# Side-chain substitutions in a minibinder against Brochothrix pullulanase

The starting design is a 64-residue helical minibinder that lays its first and third helices against Brochothrix pullulanase, covering a patch of strands and an adjoining loop. All structures and binding outcomes here come from computation, not measurement.

The target, possibly a single domain of the enzyme: MELLSHTMDLLFDPTGIIEGERFEFFINFTVDEDDELYEANGLELRVLIGKKDENIRLITYHIRSIAKDTQIDIALDEDEEAEILAYCSAKITEQ

The starting binder: GRYPWDDFDAMIIELIIGLASNDENVEYYLDQFEKAARESENYEEKMELYREFRERIEEYRARQ

Helix 1 supplies most of the interface. Its D9 forms salt bridges with target R22 and R57, its E14 pairs with target R46, and its I12, I13, I16, I17 and L19 make a hydrophobic face across the strands and loop. From helix 3, binder E52, F53, R56 and Y60 rest against target loop residues P14, T15 and I17. Each round modifies the template, meaning the best design so far.

Round 1. With D9A+R56K, predicted affinity falls sharply. Alanine cannot make binder D9's salt bridges to target R22 and R57, and lysine may not reproduce R56's hydrogen bond to the backbone of target T15. The variant has no reliable placement, and either substitution could be responsible.

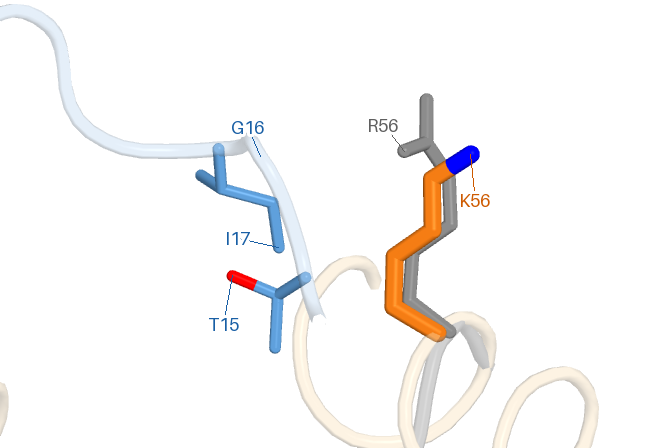
R56K beside target T15, G16 and I17, with the old side chain gray, the new one orange and target residues blue. Each close-up shows one of several predicted models, with close polar atoms joined by dashes; the description keeps to bonds found in a majority of the models.

Round 2. D9Y+A10T sends predicted affinity far down. Binder A10 only grazes target I59 and T60, whereas D9 holds two target arginines, so I suspect the missing carboxylate. With two changes and no dependable model of the complex, that remains an inference.

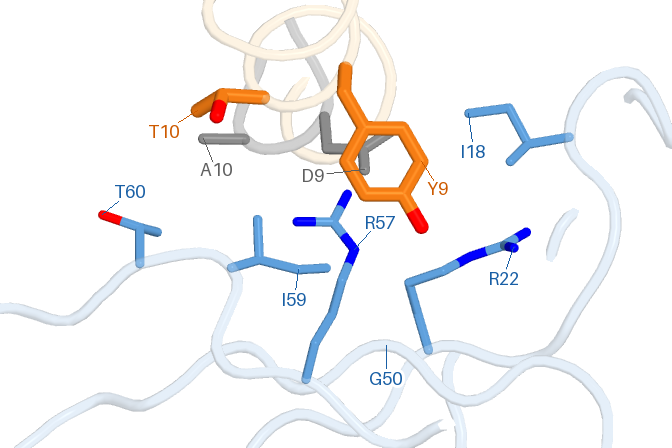
D9Y+A10T among target R22, R57, I59 and T60.

Round 3. For I16Y+Y60V, predicted affinity falls. In the template, binder I16 lies against target D13 and I18, and Y60 against target P14. A ring might crowd the first site while valine falls short at the second, but the pose is too uncertain to tell.

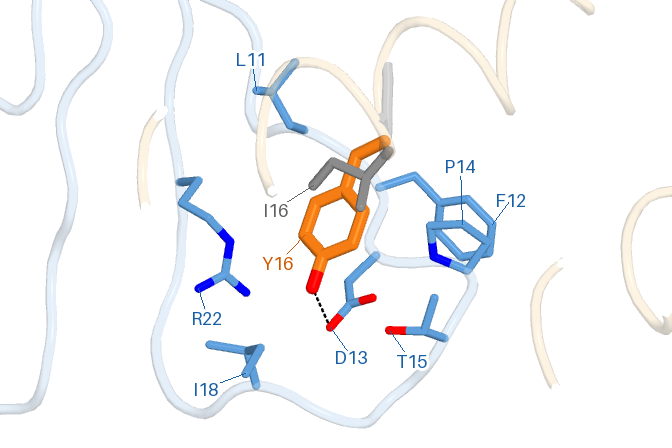
I16Y near target L11, D13, P14 and I18.

Round 4. A10V+I16M lowers predicted affinity. Valine settles against target T60, while methionine keeps target D13 and trades I18 for L11. Binder F53 and Y60 also pick up target I18 and F12, respectively. These added contacts bring no net benefit, and the cost cannot be assigned to either substitution.

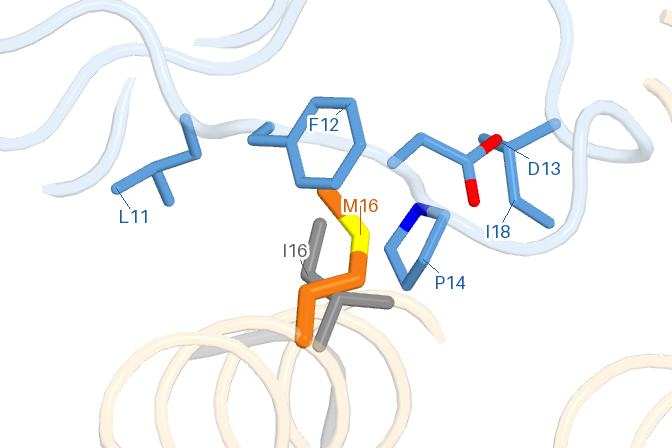
I16M with target L11, D13 and I18.

Round 5. D6A+F53W brings a large fall in predicted affinity. Binder D6 has no lasting partner on the target, while F53 sits on target T15 and I17. The larger indole may fit that loop poorly, though no trustworthy pose emerges and an effect of D6A cannot be excluded.

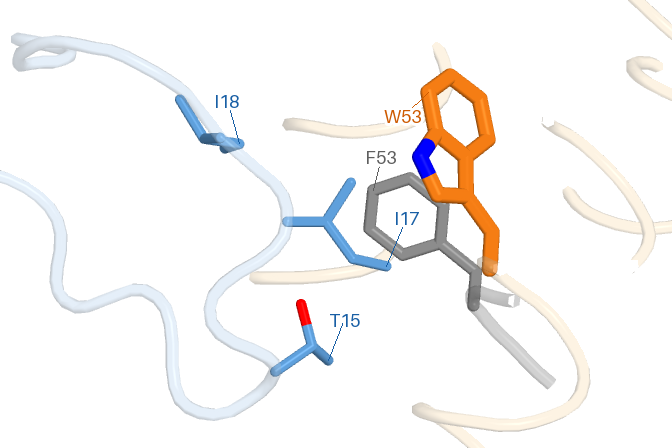
F53W beside target T15, I17 and I18.

Round 6. With I13T+R63A, predicted affinity rises, and the pair enters the template. Binder I13 leaned on target R22, L48 and I59. Threonine gives up I59, keeps the other two and hydrogen-bonds to R22, which also gains a backbone hydrogen bond with binder D9. Binder position 63 has no steady target contact either way, so a polar partner for the arginine is the likelier explanation, although the substitutions are not tested apart.

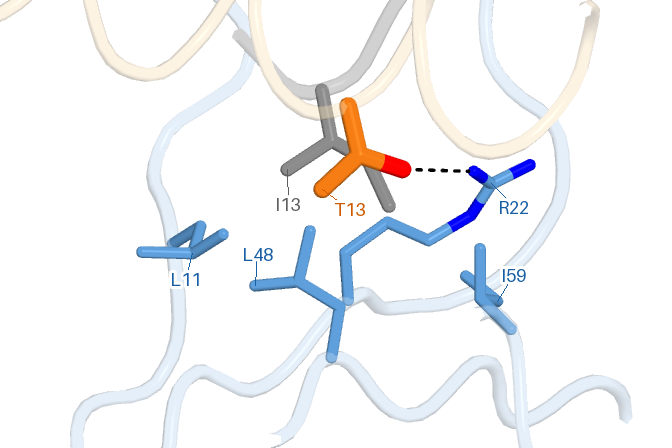
I13T among target L11, R22, L48 and I59.

Round 7. E14I+R56P makes predicted affinity fall steeply. Binder E14 paired with target R46 and touched L48, and isoleucine has no charge to offer. Proline cannot replace R56's hydrogen bond to target T15 and may also distort helix 3. The binder can no longer be placed with confidence.

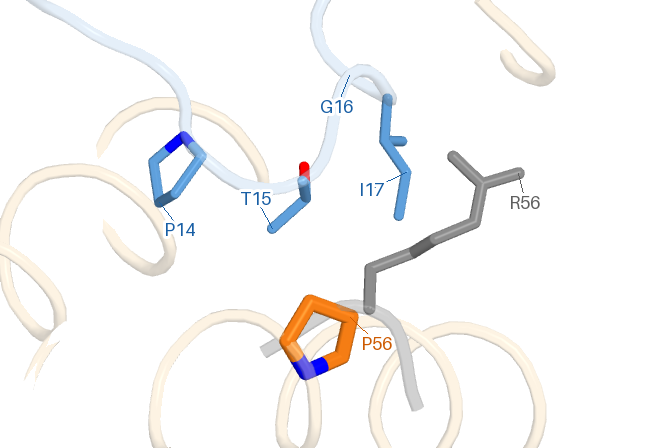
R56P next to target P14, T15, G16 and I17.

Round 8. I16A alone reduces predicted affinity. Alanine still meets target D13 but no longer reaches I18, and the backbone hydrogen bond between binder D9 and target R22 disappears. A new contact from binder A20 to target P14 does not compensate. Position 16 seems to need enough nonpolar bulk to reach across the loop.

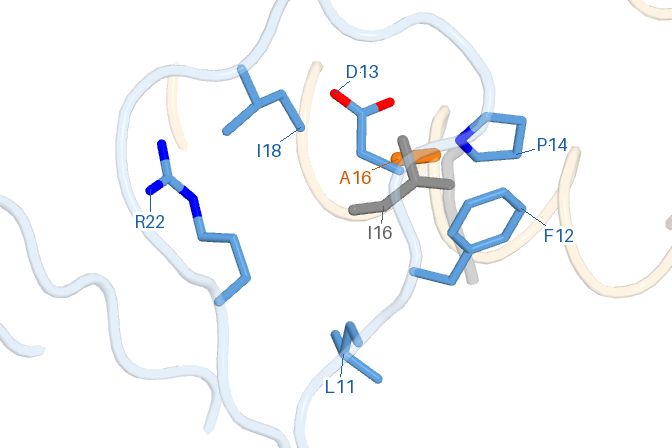
I16A near target D13, P14, I18 and R22.

Round 9. After I17N+Y60P, predicted affinity is far lower. Binder I17 made a hydrophobic contact with target L11, for which an amide is a poor match. Proline removes the aromatic ring from target P14 and probably strains helix 3. No convincing pose is available to separate these effects.

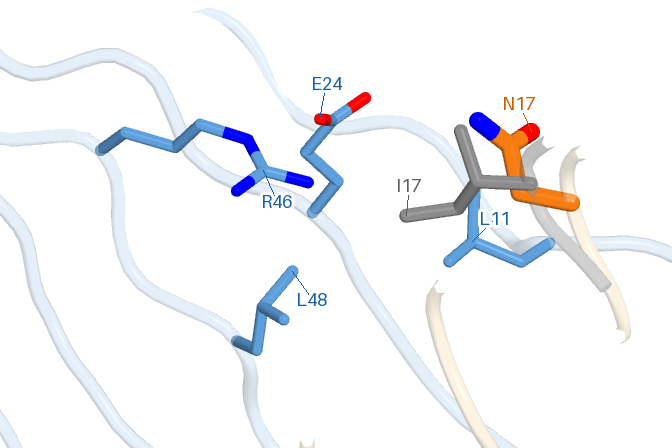
I17N with target L11, E24, R46 and L48.

Round 10. F53Y adds a hydroxyl, and predicted affinity falls. The ring keeps target I17 but loses T15. New loop contacts appear from binder I16, R56 and I57, yet binder L19 leaves target P14, and binder D9 loses both its salt bridge and its backbone hydrogen bond with target R22. The hydroxyl apparently shifts how the whole binder sits.

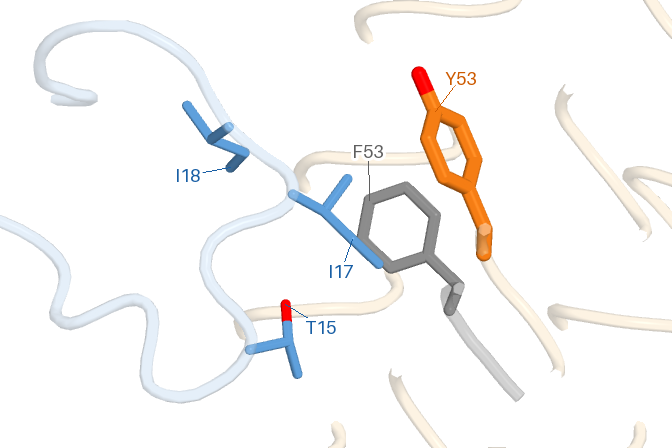
F53Y against target T15, I17 and I18.

Round 11. T13W cuts predicted affinity heavily. The binder's threonine fitted against target R22 and L48 and hydrogen-bonded to the arginine. Tryptophan yields no well-defined complex. Since both isoleucine and threonine are accommodated here, excess size is the simplest reading.

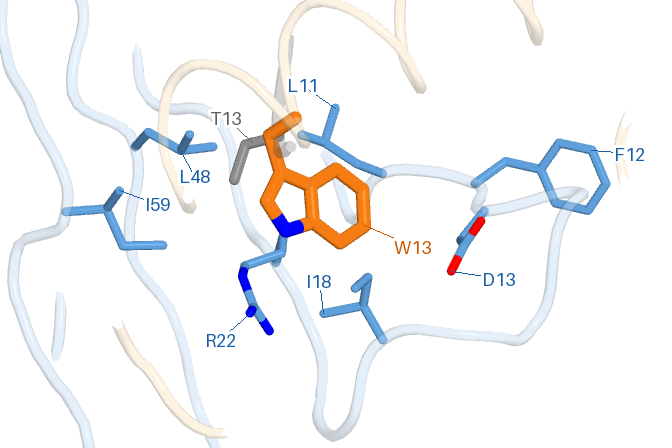
T13W among target L11, I18, R22, L48 and I59.

Round 12. S21R raises predicted affinity and is carried forward with I13T+R63A. Serine had no persistent target contact, whereas arginine is long enough to form a salt bridge with target E24. Neighbouring binder A20 also comes to rest on target P14. The gain plausibly comes from engaging an unused charge while preserving the existing interface.

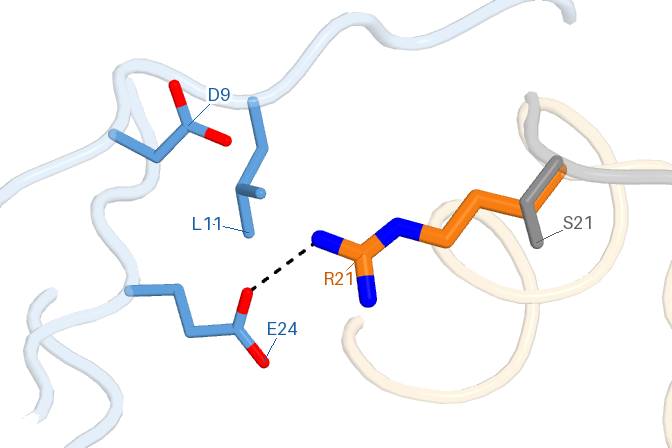
S21R with target D9, L11 and E24.

Round 13. With D9K+F53S, predicted affinity drops a long way. Lysine puts a positive charge where binder D9 paired with target R22 and R57, and serine removes the ring that covered target T15 and I17. Repulsion and lost packing are both plausible, but the modelled placement is unreliable.

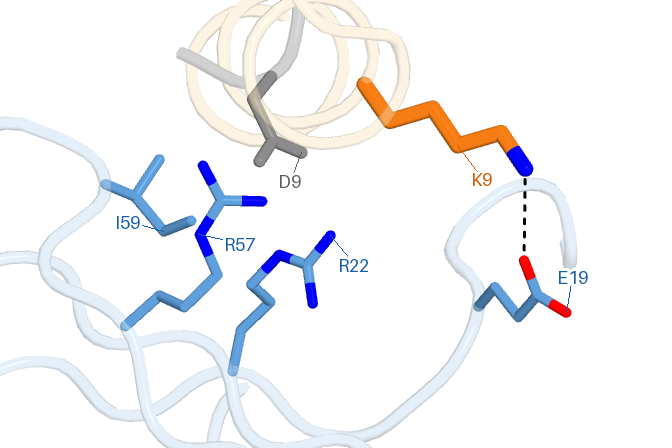
D9K near target E19, R22, R57 and I59.

Round 14. I57V leaves predicted affinity about level, and the template keeps isoleucine. Both side chains merely brush target T15, so the extra carbon appears to contribute little to the interface.

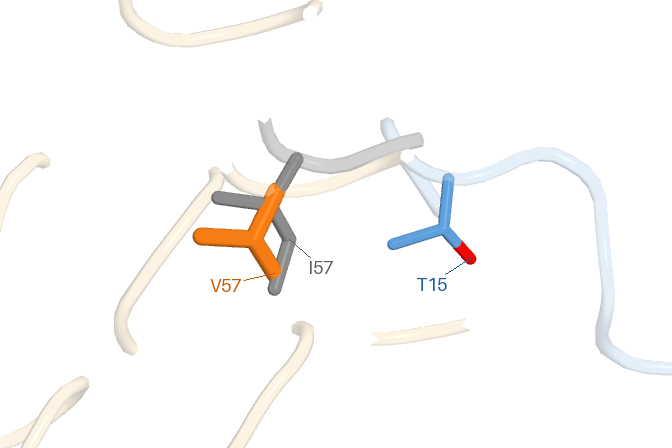
I57V beside target T15.

Round 15. D7N makes no appreciable difference to predicted affinity and is not retained. Neither the acid nor the amide steadily engages the target. Although it lies close to binder D9 in sequence, this charge seems dispensable.

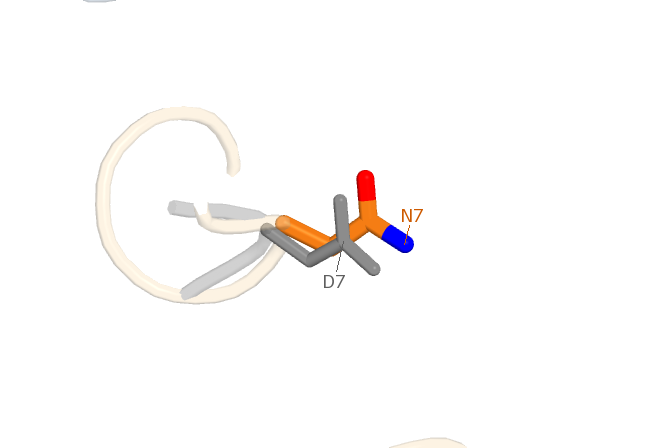
D7N, with no target residue close enough to draw.

Round 16. With Q32L, predicted affinity holds roughly steady, so the template stands. The position is on binder helix 2, and neither side chain has a regular target partner, which probably explains the indifference to polarity.

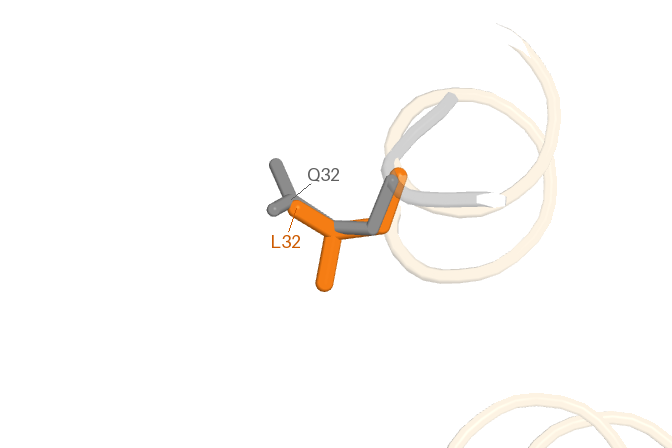
Q32L, with no target residue within drawing range.

Round 17. I12L+F53L brings predicted affinity down. The leucines keep the old partners, target I18 for position 12 and target T15 and I17 for position 53. Binder R56 gains a hydrogen bond to the backbone of target G16, while binder D9 slips off target I59. Side-chain shape may matter, but the contacts do not clearly explain the fall.

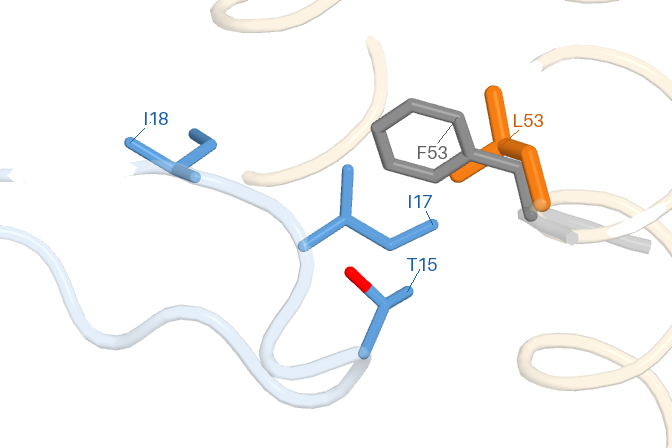
F53L next to target T15, I17 and I18.

Round 18. I16R produces a steep fall in predicted affinity. Arginine forms a salt bridge with target D13, but it gives up isoleucine's contact with target I18 and presses against the positive target R22. Repulsion and lost hydrophobic packing probably outweigh the new pair, even though binder F53 now reaches I18. An added charge has to suit all its neighbours.

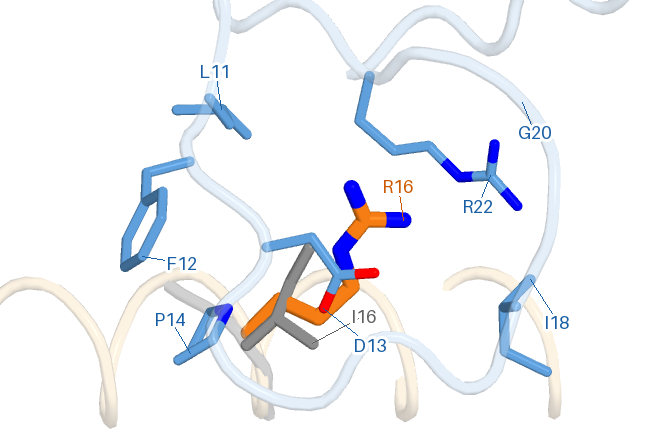
I16R among target D13, I18 and R22.

Round 19. For A10V+Y60W, predicted affinity falls. Valine touches target T60 as alanine does in the template, and tryptophan takes tyrosine's place on target P14. Binder R21 even adds a salt bridge to target D9, so the contacts leave this loss unexplained.

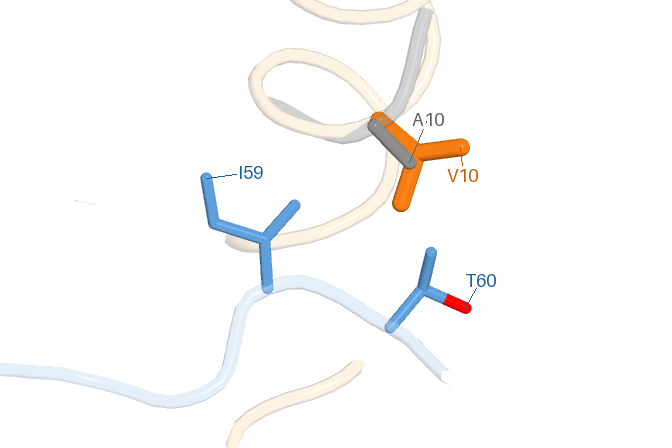
A10V beside target I59 and T60.

The best design overall is the template from round 12, carrying I13T+S21R+R63A. Its predicted affinity is far above that of the starting design, and its interface is modelled with confidence.

The final binder: GRYPWDDFDAMITELIIGLARNDENVEYYLDQFEKAARESENYEEKMELYREFRERIEEYRAAQ

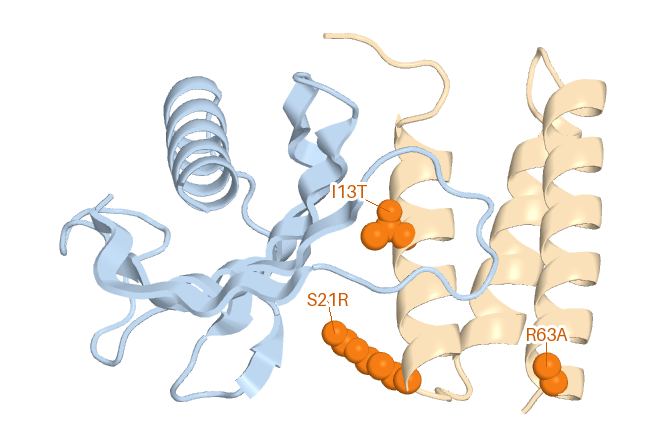
The final complex, with the target pale blue, the binder pale orange and the side chains changed by I13T+S21R+R63A as orange spheres.

Over the target's strands, the predictions favor a helix that presents complementary charges: an acid at binder position 9 for target R22 and R57, another at 14 for target R46, and arginine at 21 for target E24. The arginine's benefit is seen in isolation, while the case for the acids rests on their contacts and on paired substitutions. Binder position 13 appears to suit a small side chain such as threonine, which can hydrogen-bond to target R22 while touching L48.

Around the loop, the predictions favor closely fitted nonpolar side chains. Binder isoleucines 12 and 16 cover target I18, binder I17 meets target L11 and L48, and binder L19, A20 and Y60 gather on target P14. Phenylalanine at binder position 53 covers target T15 and I17, with binder R56 holding the loop backbone alongside it.

The clearest things to avoid are a very bulky residue at binder position 13, truncation or positive charge at 16, and a hydroxyl on the ring at 53. Proline in helix 3 and valine at 10 are also suspect, though they appear only in pairs. Binder positions 7, 32 and 57 tolerate the substitutions tried without benefit. New contacts alone do not ensure higher predicted affinity, which seems to depend on keeping both the loop packing and the polar network around target R22.